# Fitting a nanobody to Clostridium shikimate kinase

This site on shikimate kinase from Clostridium poses a problem of mixed chemistry. Its helices and loops place aromatic and aliphatic side chains close to acidic and basic ones. A binder must cover the greasy surfaces while leaving the charges with either a partner or access to water.

Target sequence: MFNNVILIGMPGSGKSTIGRLLSSKLSYGFYDTDKAIELNENMTIEEMFELKGEIYFREKERMLINDLLKMNKYVISTGGGMPIYFDNLKRLKKTGITVFINSSLEVLIKRSPNLNNRPLLKDYAEKNMRSLYYERINIYNQCDIIVQDNGYNADYIAEAITKKLFKY

Starting nanobody (VHH): EVQLVESGGGLVQAGGSLRLFCAASGFTLRFSVVAWLRQAPGKRREWVALIGPSGRAEYADSVKDRFTISRDNAKNTVSLQMNSLKPEDTAIYFCARYDDYLGTLWGQGTQVTVSS

This is the structural model for those sequences.
Amino acid sequence: MFNNVILIGMPGSGKSTIGRLLSSKLSYGFYDTDKAIELNENMTIEEMFELKGEIYFREKERMLINDLLKMNKYVISTGGGMPIYFDNLKRLKKTGITVFINSSLEVLIKRSPNLNNRPLLKDYAEKNMRSLYYERINIYNQCDIIVQDNGYNADYIAEAITKKLFKY
Amino acid sequence: EVQLVESGGGLVQAGGSLRLFCAASGFTLRFSVVAWLRQAPGKRREWVALIGPSGRAEYADSVKDRFTISRDNAKNTVSLQMNSLKPEDTAIYFCARYDDYLGTLWGQGTQVTVSS
Repeated sequence: MFNNVILIGMPGSGKSTIGRLLSSKLSYGFYDTDKAIELNENMTIEEMFELKGEIYFREKERMLINDLLKMNKYVISTGGGMPIYFDNLKRLKKTGITVFINSSLEVLIKRSPNLNNRPLLKDYAEKNMRSLYYERINIYNQCDIIVQDNGYNADYIAEAITKKLFKY
Repeated sequence: EVQLVESGGGLVQAGGSLRLFCAASGFTLRFSVVAWLRQAPGKRREWVALIGPSGRAEYADSVKDRFTISRDNAKNTVSLQMNSLKPEDTAIYFCARYDDYLGTLWGQGTQVTVSS
């Protein structure tokens, strides 16, 4: 029996899409931490970085975990950096079962934000994503459940998570 | 305010050395991938080197073994040591930081000119 399911992974791993599907399969609510912060602050995260700074946003991520501790029967999609900063992963593990959606680098690169005005920077974007993935993988691997995504569709991944949750 | 500021550019003779600095304000570089790129007149911008949070570095083939990227988290800076400079290294050098939400944040650039 799990209070919540916490989805963790790199940007581009499909946490929100998979999370909505998973919440339907479990008859759980769905909660997106990035959207919740944007709603609470009445601004986008991009605007928040520009007007308030990155540290302000990271503090909002940290503070939000207090609210997550009071929730039950939710699938919670987190931002890519949320488990990385402070002691956040440790605290997220207290809110429910953490699930790392481990999308391969090939998948992440294919899904990367496109610098459309700068298509010649594709090699640079790939190198950035690879470096960031290697830096974060040691923390992400501490999640309770790890699901591999080598290019599967979101429903397949949501079903795989459901099966691992029932065995947990 | 969130910004990157490059410094250390200038004029240097071929075979010489120069050290560029990239200083961040309004955020920490500790968790960031930071890169140096360069753009020569009439050419496209190309990457030169990058360094991840752990200090793991990668280099373009054209600068490998001549350039060294390093980070100083205490000073919130990344630097590029450029040795054995060649006239073809003449360019505006930009530092860049990749972020999950903002994509790439660019500095204003610093000119490096290598004379024969």

None of these binders has been made or tested, so all structures and binding effects are predictions. Residues are numbered sequentially along each chain, not by an antibody scheme. Each trial mutates the baseline, meaning the best nanobody so far, and is compared with it.

In the starting model, the nanobody's CDR3 loop reaches the target's Asp34, Ile45, Phe49 and Phe57. CDR1, CDR2 and the framework lie along the target's helical stretch from Tyr124 to Glu135, and CDR1 also meets target Glu54 and Tyr85.

## Trial 1: Ala96Phe

Ala96Phe, at the base of CDR3, is predicted to destabilize the complex. The alanine only grazes target Tyr124, which might suggest room to grow, but the phenylalanine variant has no reliable binding pose. A ring may be too large here, since the binder's Ala35 and Leu37 already rest against that tyrosine. Ala96 stays.

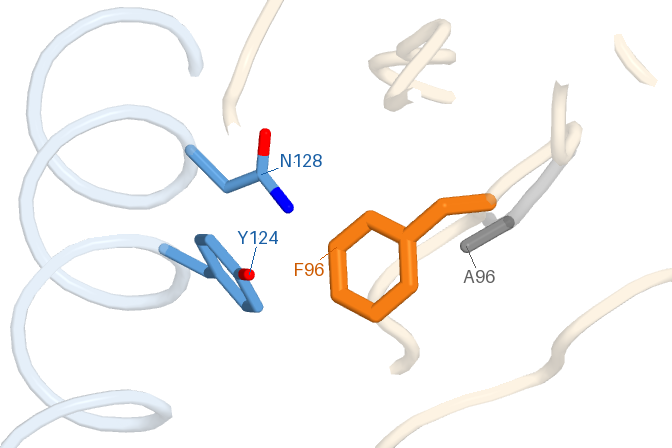
Ala96Phe beside target Tyr124 and Asn128, with the old side chain gray, the new one orange and target residues blue. These views use one predicted model apiece and draw its polar contacts as dashes; a bond that most other predictions lack is treated as absent in the text.

## Trial 2: Pro53Lys

In CDR2, Pro53Lys is predicted to destabilize the complex. Proline rests against target Glu135, and lysine could in principle pair with that acid. However, the model finds no dependable placement for the variant. Proline's rigidity may matter more to this loop than an added charge, and it is retained.

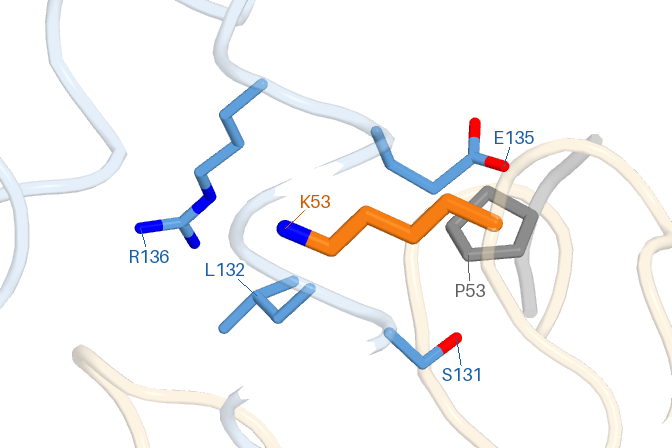
Pro53Lys laid onto the earlier pose, near target Ser131, Leu132, Glu135 and Arg136.

## Trial 3: Leu102Gly/Gly103Gln

The CDR3 pair Leu102Gly/Gly103Gln is predicted to stabilize the complex. Leu102 lies against target Glu46 and Phe49, whereas its glycine replacement makes a backbone hydrogen bond to target Asn114. Position 103, previously without a steady contact, now reaches Glu46 with its glutamine.

Nearby, binder Asp100 gains a salt bridge with target Arg58, and binder Asp99 no longer sits close to the like charge of target Glu54. The loop seems to settle into a better electrostatic arrangement, though neither mutation can be credited alone. Both enter the baseline.

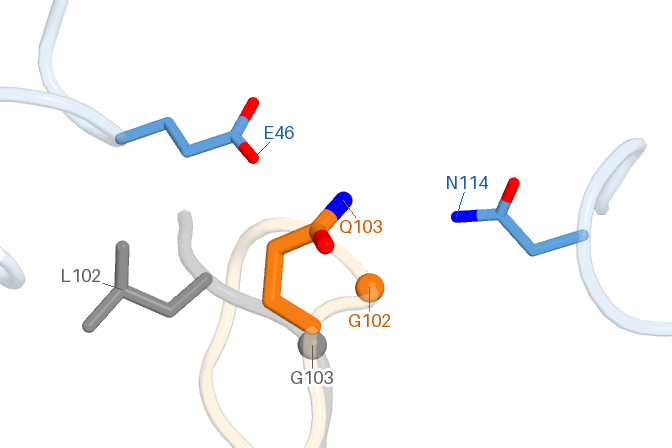
Leu102Gly/Gly103Gln with target Glu46 and Asn114, the old binder laid onto the new pose.

## Trial 4: Gly26Tyr/Tyr101Phe

Strong destabilization is predicted for Gly26Tyr/Tyr101Phe. Gly26 in CDR1 only skims target Gly53, Glu54 and Ile55. Tyr101 in CDR3 is far more engaged, hydrogen-bonding to target Asp34 and nestling against Ile45, Phe49 and Phe57. The variant yields no trustworthy pose. Removing the hydroxyl could leave Asp34 without a partner, but the added bulk at 26 could also contribute. Neither mutation is kept.

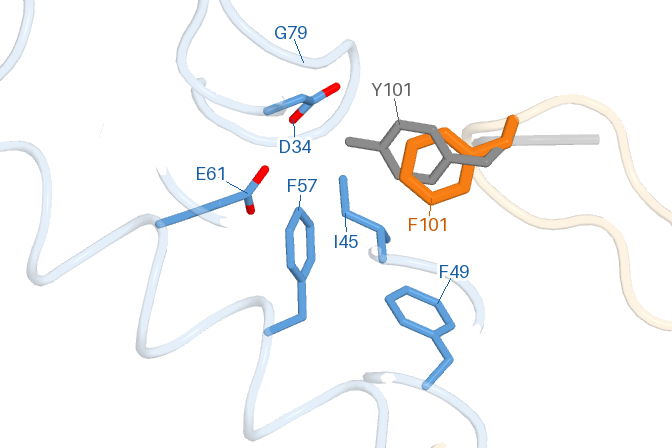
Tyr101Phe among target Asp34, Ile45, Phe49, Phe57, Glu61 and Gly79.

## Trial 5: Ser32Arg/Tyr101Phe

Ser32Arg/Tyr101Phe is predicted to destabilize the complex severely. Ser32 in CDR1 has no lasting target contact to lose, while position 101 again gives up the hydroxyl that bonds to target Asp34. The binder cannot be placed with confidence. Suspicion falls on the mutation shared with the previous trial, although neither pair isolates it. The baseline stands.

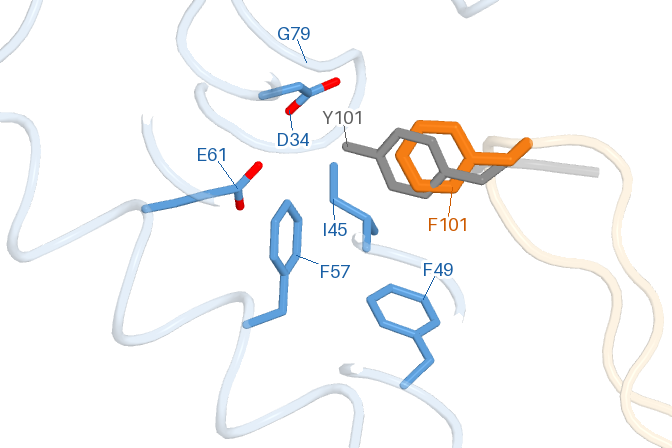
Tyr101Phe from this pair, with target Asp34, Ile45, Phe49, Phe57, Glu61 and Gly79.

## Trial 6: Tyr101His

Tyr101His alone is predicted to destabilize the complex greatly, and no convincing pose emerges. Histidine can donate a hydrogen bond, but it is shorter and more polar than tyrosine. It probably cannot both reach target Asp34 and fill the space beside Ile45, Phe49 and Phe57. Tyr101 remains.

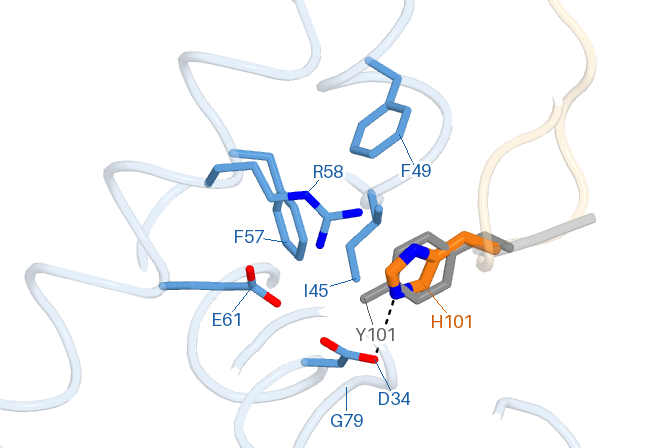
Tyr101His amid target Asp34, Ile45, Phe49, Phe57, Arg58, Glu61 and Gly79.

## Trial 7: Phe31Tyr

With Phe31Tyr in CDR1, the complex is predicted to become more stable. Phenylalanine contacts target Tyr85. Tyrosine keeps that contact, adds target Ile84 and hydrogen-bonds to the backbone of target Phe86. Binder Gly26 also gains a backbone hydrogen bond with target Glu54. The hydroxyl appears to supply a polar anchor at no cost to ring packing, and Tyr31 joins the baseline.

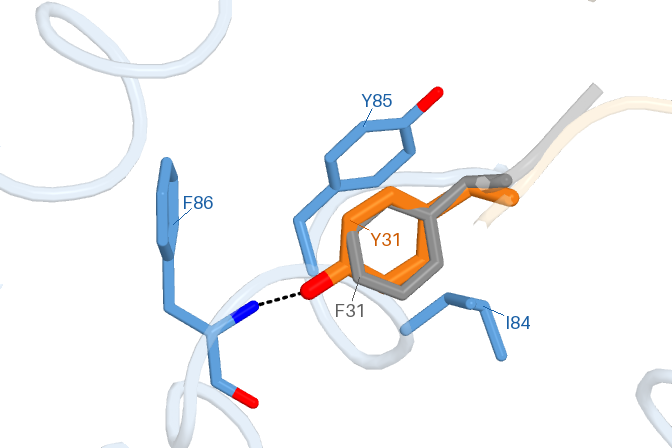
Phe31Tyr against target Ile84, Tyr85 and Phe86.

## Trial 8: Gly26Tyr

On its own, Gly26Tyr is predicted to destabilize the complex. Glycine and tyrosine make the same backbone hydrogen bonds with target Glu54 and Ile55, so the contacts do not explain the loss. One possibility is that the loop prefers a backbone shape most accessible to glycine. Gly26 is kept.

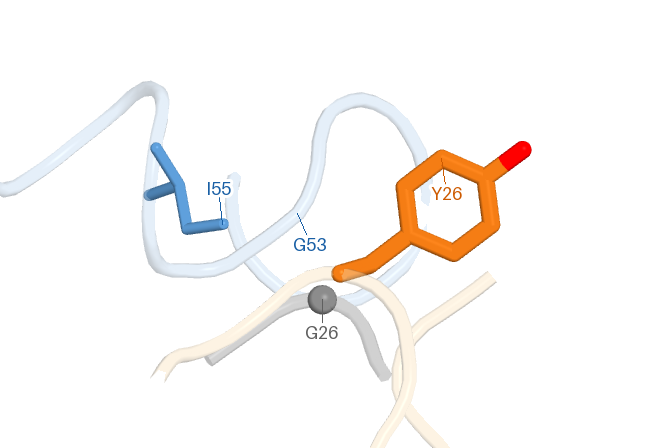
Gly26Tyr next to target Gly53 and Ile55.

## Trial 9: Arg56Trp

The prediction for Arg56Trp in CDR2 is a less stable complex. Arginine brushes target Tyr134 and Glu135, while tryptophan brushes only Glu135. A new salt bridge between binder Glu58 and target Arg130 is not enough to compensate. The large ring finds little to cover, and losing a positive charge near Glu135 may add a penalty. Arg56 stays.

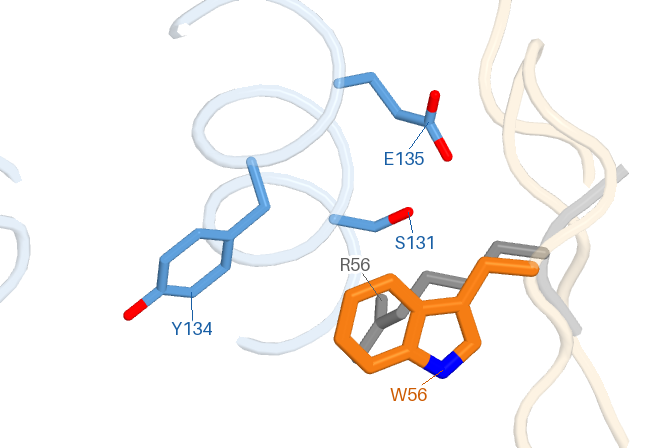
Arg56Trp near target Ser131, Tyr134 and Glu135.

## Trial 10: Asp99Trp

Asp99Trp in CDR3 is predicted to destabilize the complex substantially. Aspartate touches target Phe49, and tryptophan extends across Ile45 and Glu46 as well. Meanwhile, binder Tyr101 loses its own contact with Phe49. The new ring seems to compete with that tyrosine, showing how more contact at one position can come at a neighbor's expense. The mutation is dropped.

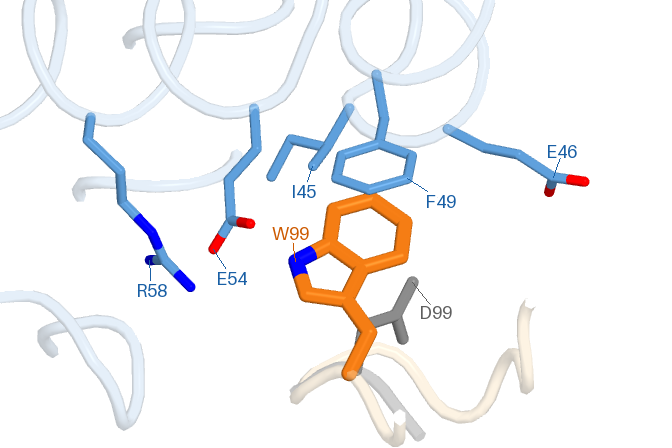
Asp99Trp with target Ile45, Glu46, Phe49, Glu54 and Arg58.

## Trial 11: Gly52Leu

A large destabilization is predicted for Gly52Leu. This CDR2 glycine makes only glancing contact with target Ser131 and Glu135, and the leucine variant has no well-defined pose. As at position 96, light contact need not mean free space: a side chain here may collide with the helix or distort the loop. The baseline is unchanged.

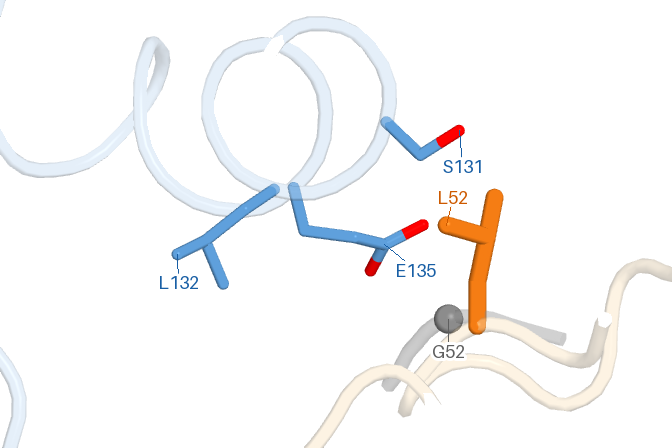
Gly52Leu facing target Ser131, Leu132 and Glu135.

## Trial 12: Tyr101Arg

Tyr101Arg is predicted to destabilize the complex sharply. Arginine could offer target Asp34 a salt bridge in place of tyrosine's hydrogen bond, yet the model gives no credible pose. A flexible, charged chain is presumably a poor substitute for a ring against target Ile45, Phe49 and Phe57. Tyrosine is retained.

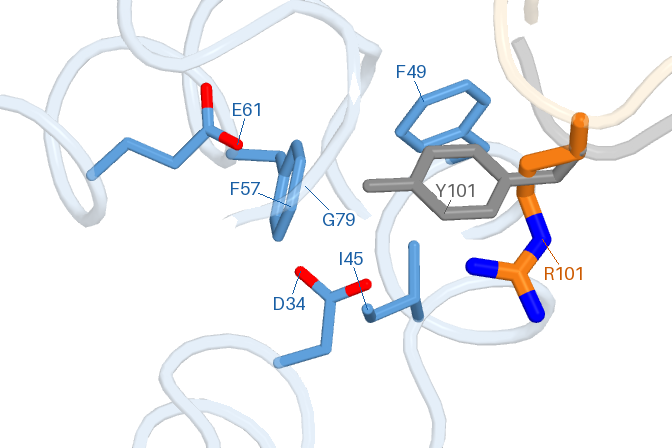
Tyr101Arg surrounded by target Asp34, Ile45, Phe49, Phe57, Glu61 and Gly79.

## Trial 13: Tyr98Ile

Tyr98Ile in CDR3 is predicted to stabilize the complex greatly. In the baseline, tyrosine rests only on target Asn128. The smaller isoleucine holds that contact and adds target Tyr124 and Ala125, while binder Ala96 now settles firmly against Tyr124. A compact, branched side chain apparently lets the base of the loop fit the helix more closely. Ile98 is carried forward.

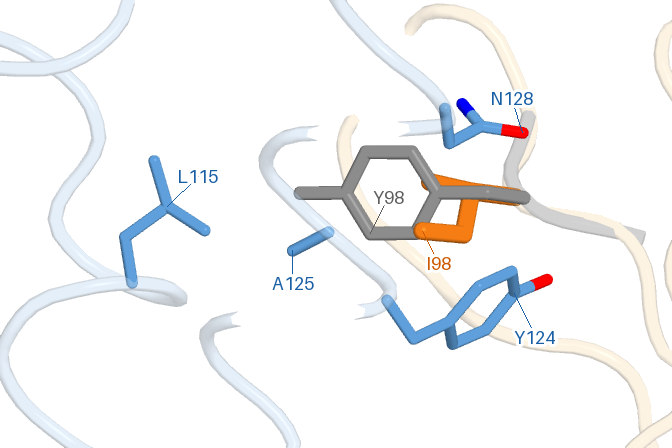
Tyr98Ile beside target Leu115, Tyr124, Ala125 and Asn128.

## Trial 14: Tyr31Phe/Gly102Ile

Together, Tyr31Phe/Gly102Ile are predicted to destabilize the complex heavily, leaving no reliable pose. Position 31 loses the hydroxyl that bonds to the backbone of target Phe86. Position 102, whose backbone bonds to target Asn114, acquires a branched side chain that may restrict the loop. Earlier baselines hold a pose with Phe31, so the hydroxyl may not be the whole explanation, but the effects cannot be separated. Both mutations are discarded.

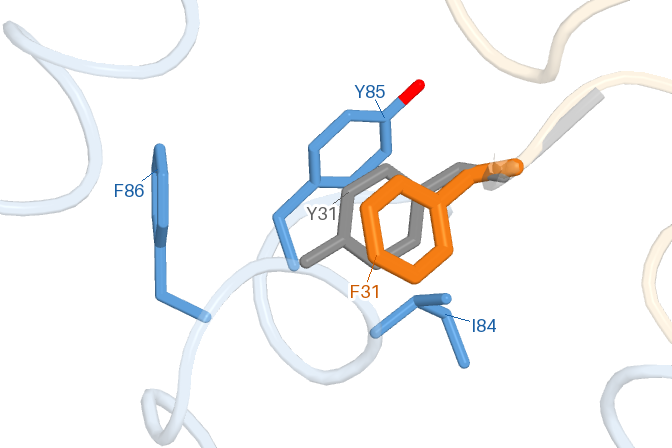
Tyr31Phe laid onto the earlier pose, with target Ile84, Tyr85 and Phe86.

## Trial 15: Tyr31Asn

For Tyr31Asn, the predicted destabilization is large. Asparagine still touches target Tyr85 but loses Ile84 and the hydrogen bond to the Phe86 backbone. Framework Trp47 also loses contact with target Tyr124. Polarity alone seems insufficient, probably because the ring provides both packing and the reach to position a hydrogen bond. Tyr31 stays.

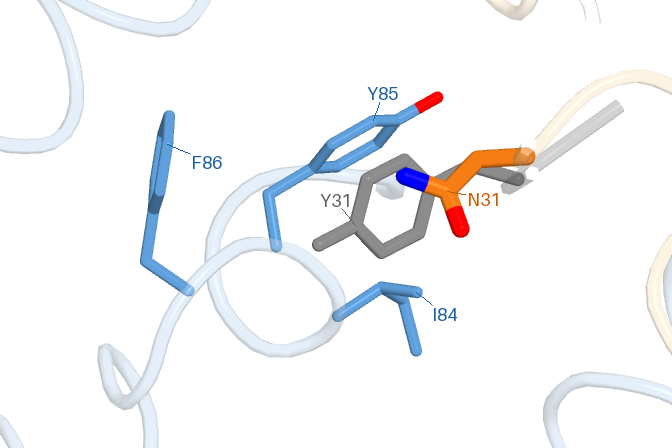
Tyr31Asn near target Ile84, Tyr85 and Phe86.

## Trial 16: Gly102Tyr

Gly102Tyr leaves the predicted stability about the same. It trades glycine's backbone hydrogen bond to target Asn114 for a bond to the backbone of target Pro11, plus packing against Pro11, Ser112 and Met129. Binder Asp100, however, now lies near the like charge of target Glu54. Gains and losses plausibly cancel, and the baseline keeps Gly102.

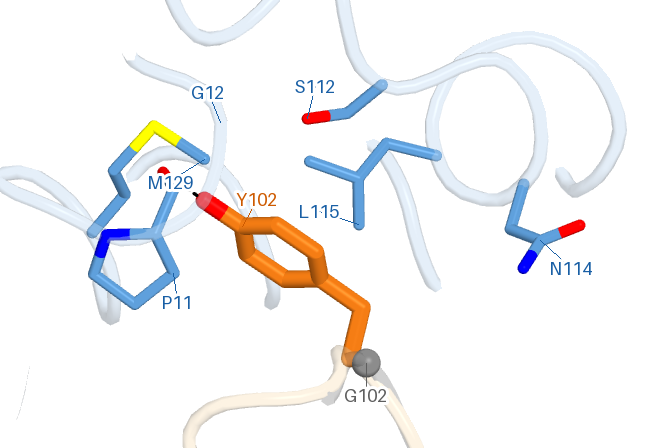
Gly102Tyr with target Pro11, Gly12, Ser112, Asn114, Leu115 and Met129.

## Trial 17: Ser32Tyr/Ile98Lys

The combination Ser32Tyr/Ile98Lys is predicted to destabilize the complex. Unlike serine, Tyr32 touches and hydrogen-bonds to target Glu54, while Lys98 keeps isoleucine's contacts with target Tyr124, Ala125 and Asn128. Other gains include a salt bridge from binder Glu58 to target Arg130 and a hydrogen bond from binder Asp100 to the backbone of target Gly81.

Against this, binder Gly26 loses its backbone bond with Glu54. Partly burying lysine's charge may also be costly, but the contacts single out neither mutation. The pair is not adopted.

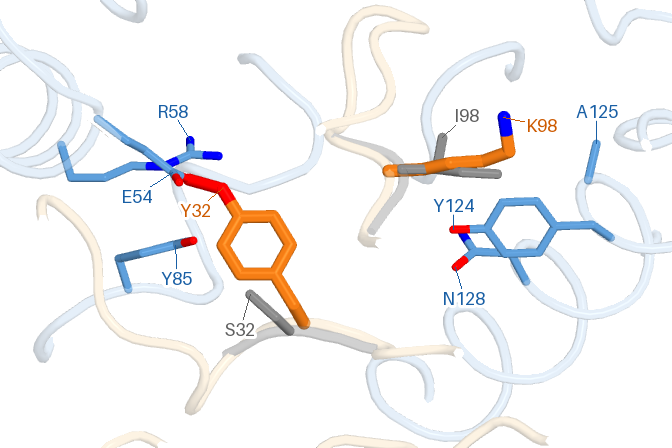
Ser32Tyr/Ile98Lys with target Glu54, Arg58, Tyr85, Tyr124, Ala125 and Asn128.

## Trial 18: Gly102Met

Little change in stability is predicted for Gly102Met. Methionine gives up the backbone bond to target Asn114 and lies against target Pro11 and Met129, while binder Asp100 again approaches target Glu54. As with tyrosine, added packing seems to offset the polar losses. Gly102 remains in the baseline.

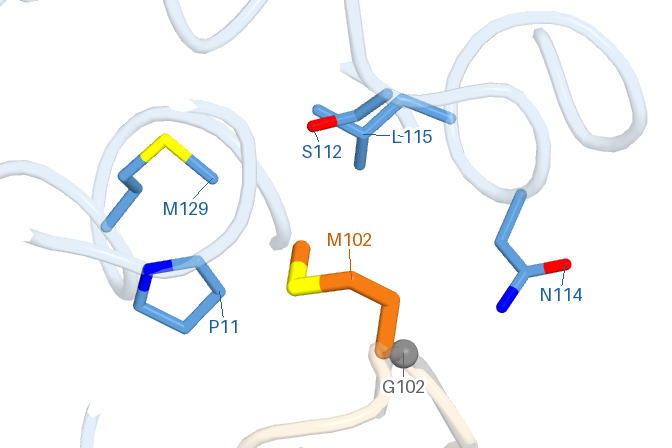
Gly102Met with target Pro11, Ser112, Asn114, Leu115 and Met129.

## What this target wants from a binder

The best design carries Phe31Tyr/Tyr98Ile/Leu102Gly/Gly103Gln. Its interface is modelled with confidence, and its complex is predicted to be far more stable than the starting one.

Final sequence: EVQLVESGGGLVQAGGSLRLFCAASGFTLRYSVVAWLRQAPGKRREWVALIGPSGRAEYADSVKDRFTISRDNAKNTVSLQMNSLKPEDTAIYFCARIDDYGQTLWGQGTQVTVSS

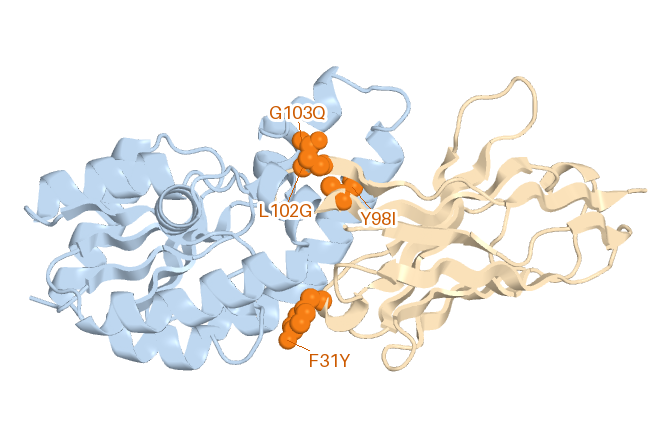
The whole final complex, with the target pale blue, the binder pale orange and side chains that differ from the start as orange spheres.

The predictions favor tyrosines at binder positions 101 and 31, each apparently combining ring packing with a well-placed hydrogen bond. Tyr101 pairs with target Asp34 beside Ile45, Phe49 and Phe57, while Tyr31 reaches the Phe86 backbone across Ile84 and Tyr85. They also favor compact hydrophobic residues against target Tyr124, with isoleucine at 98 and alanine at 96, supported by framework Leu37, Trp47 and Trp106.

The favored model pairs binder Arg97 with target Glu54, and binder Asp100 with target Arg58 and Arg136, although neither binder position is mutated here. Binder Pro53 and Ser54 meet target Glu135. Position 102 is more permissive: alongside Gln103, glycine, tyrosine and methionine fare similarly.

The predictions disfavor added bulk at binder positions 26, 52, 96 and 99, tryptophan at 56, lysine at 53, and every replacement tried for the two anchoring tyrosines. Extra contacts appear to help only when they leave those anchors and the close fit along the target's helix intact.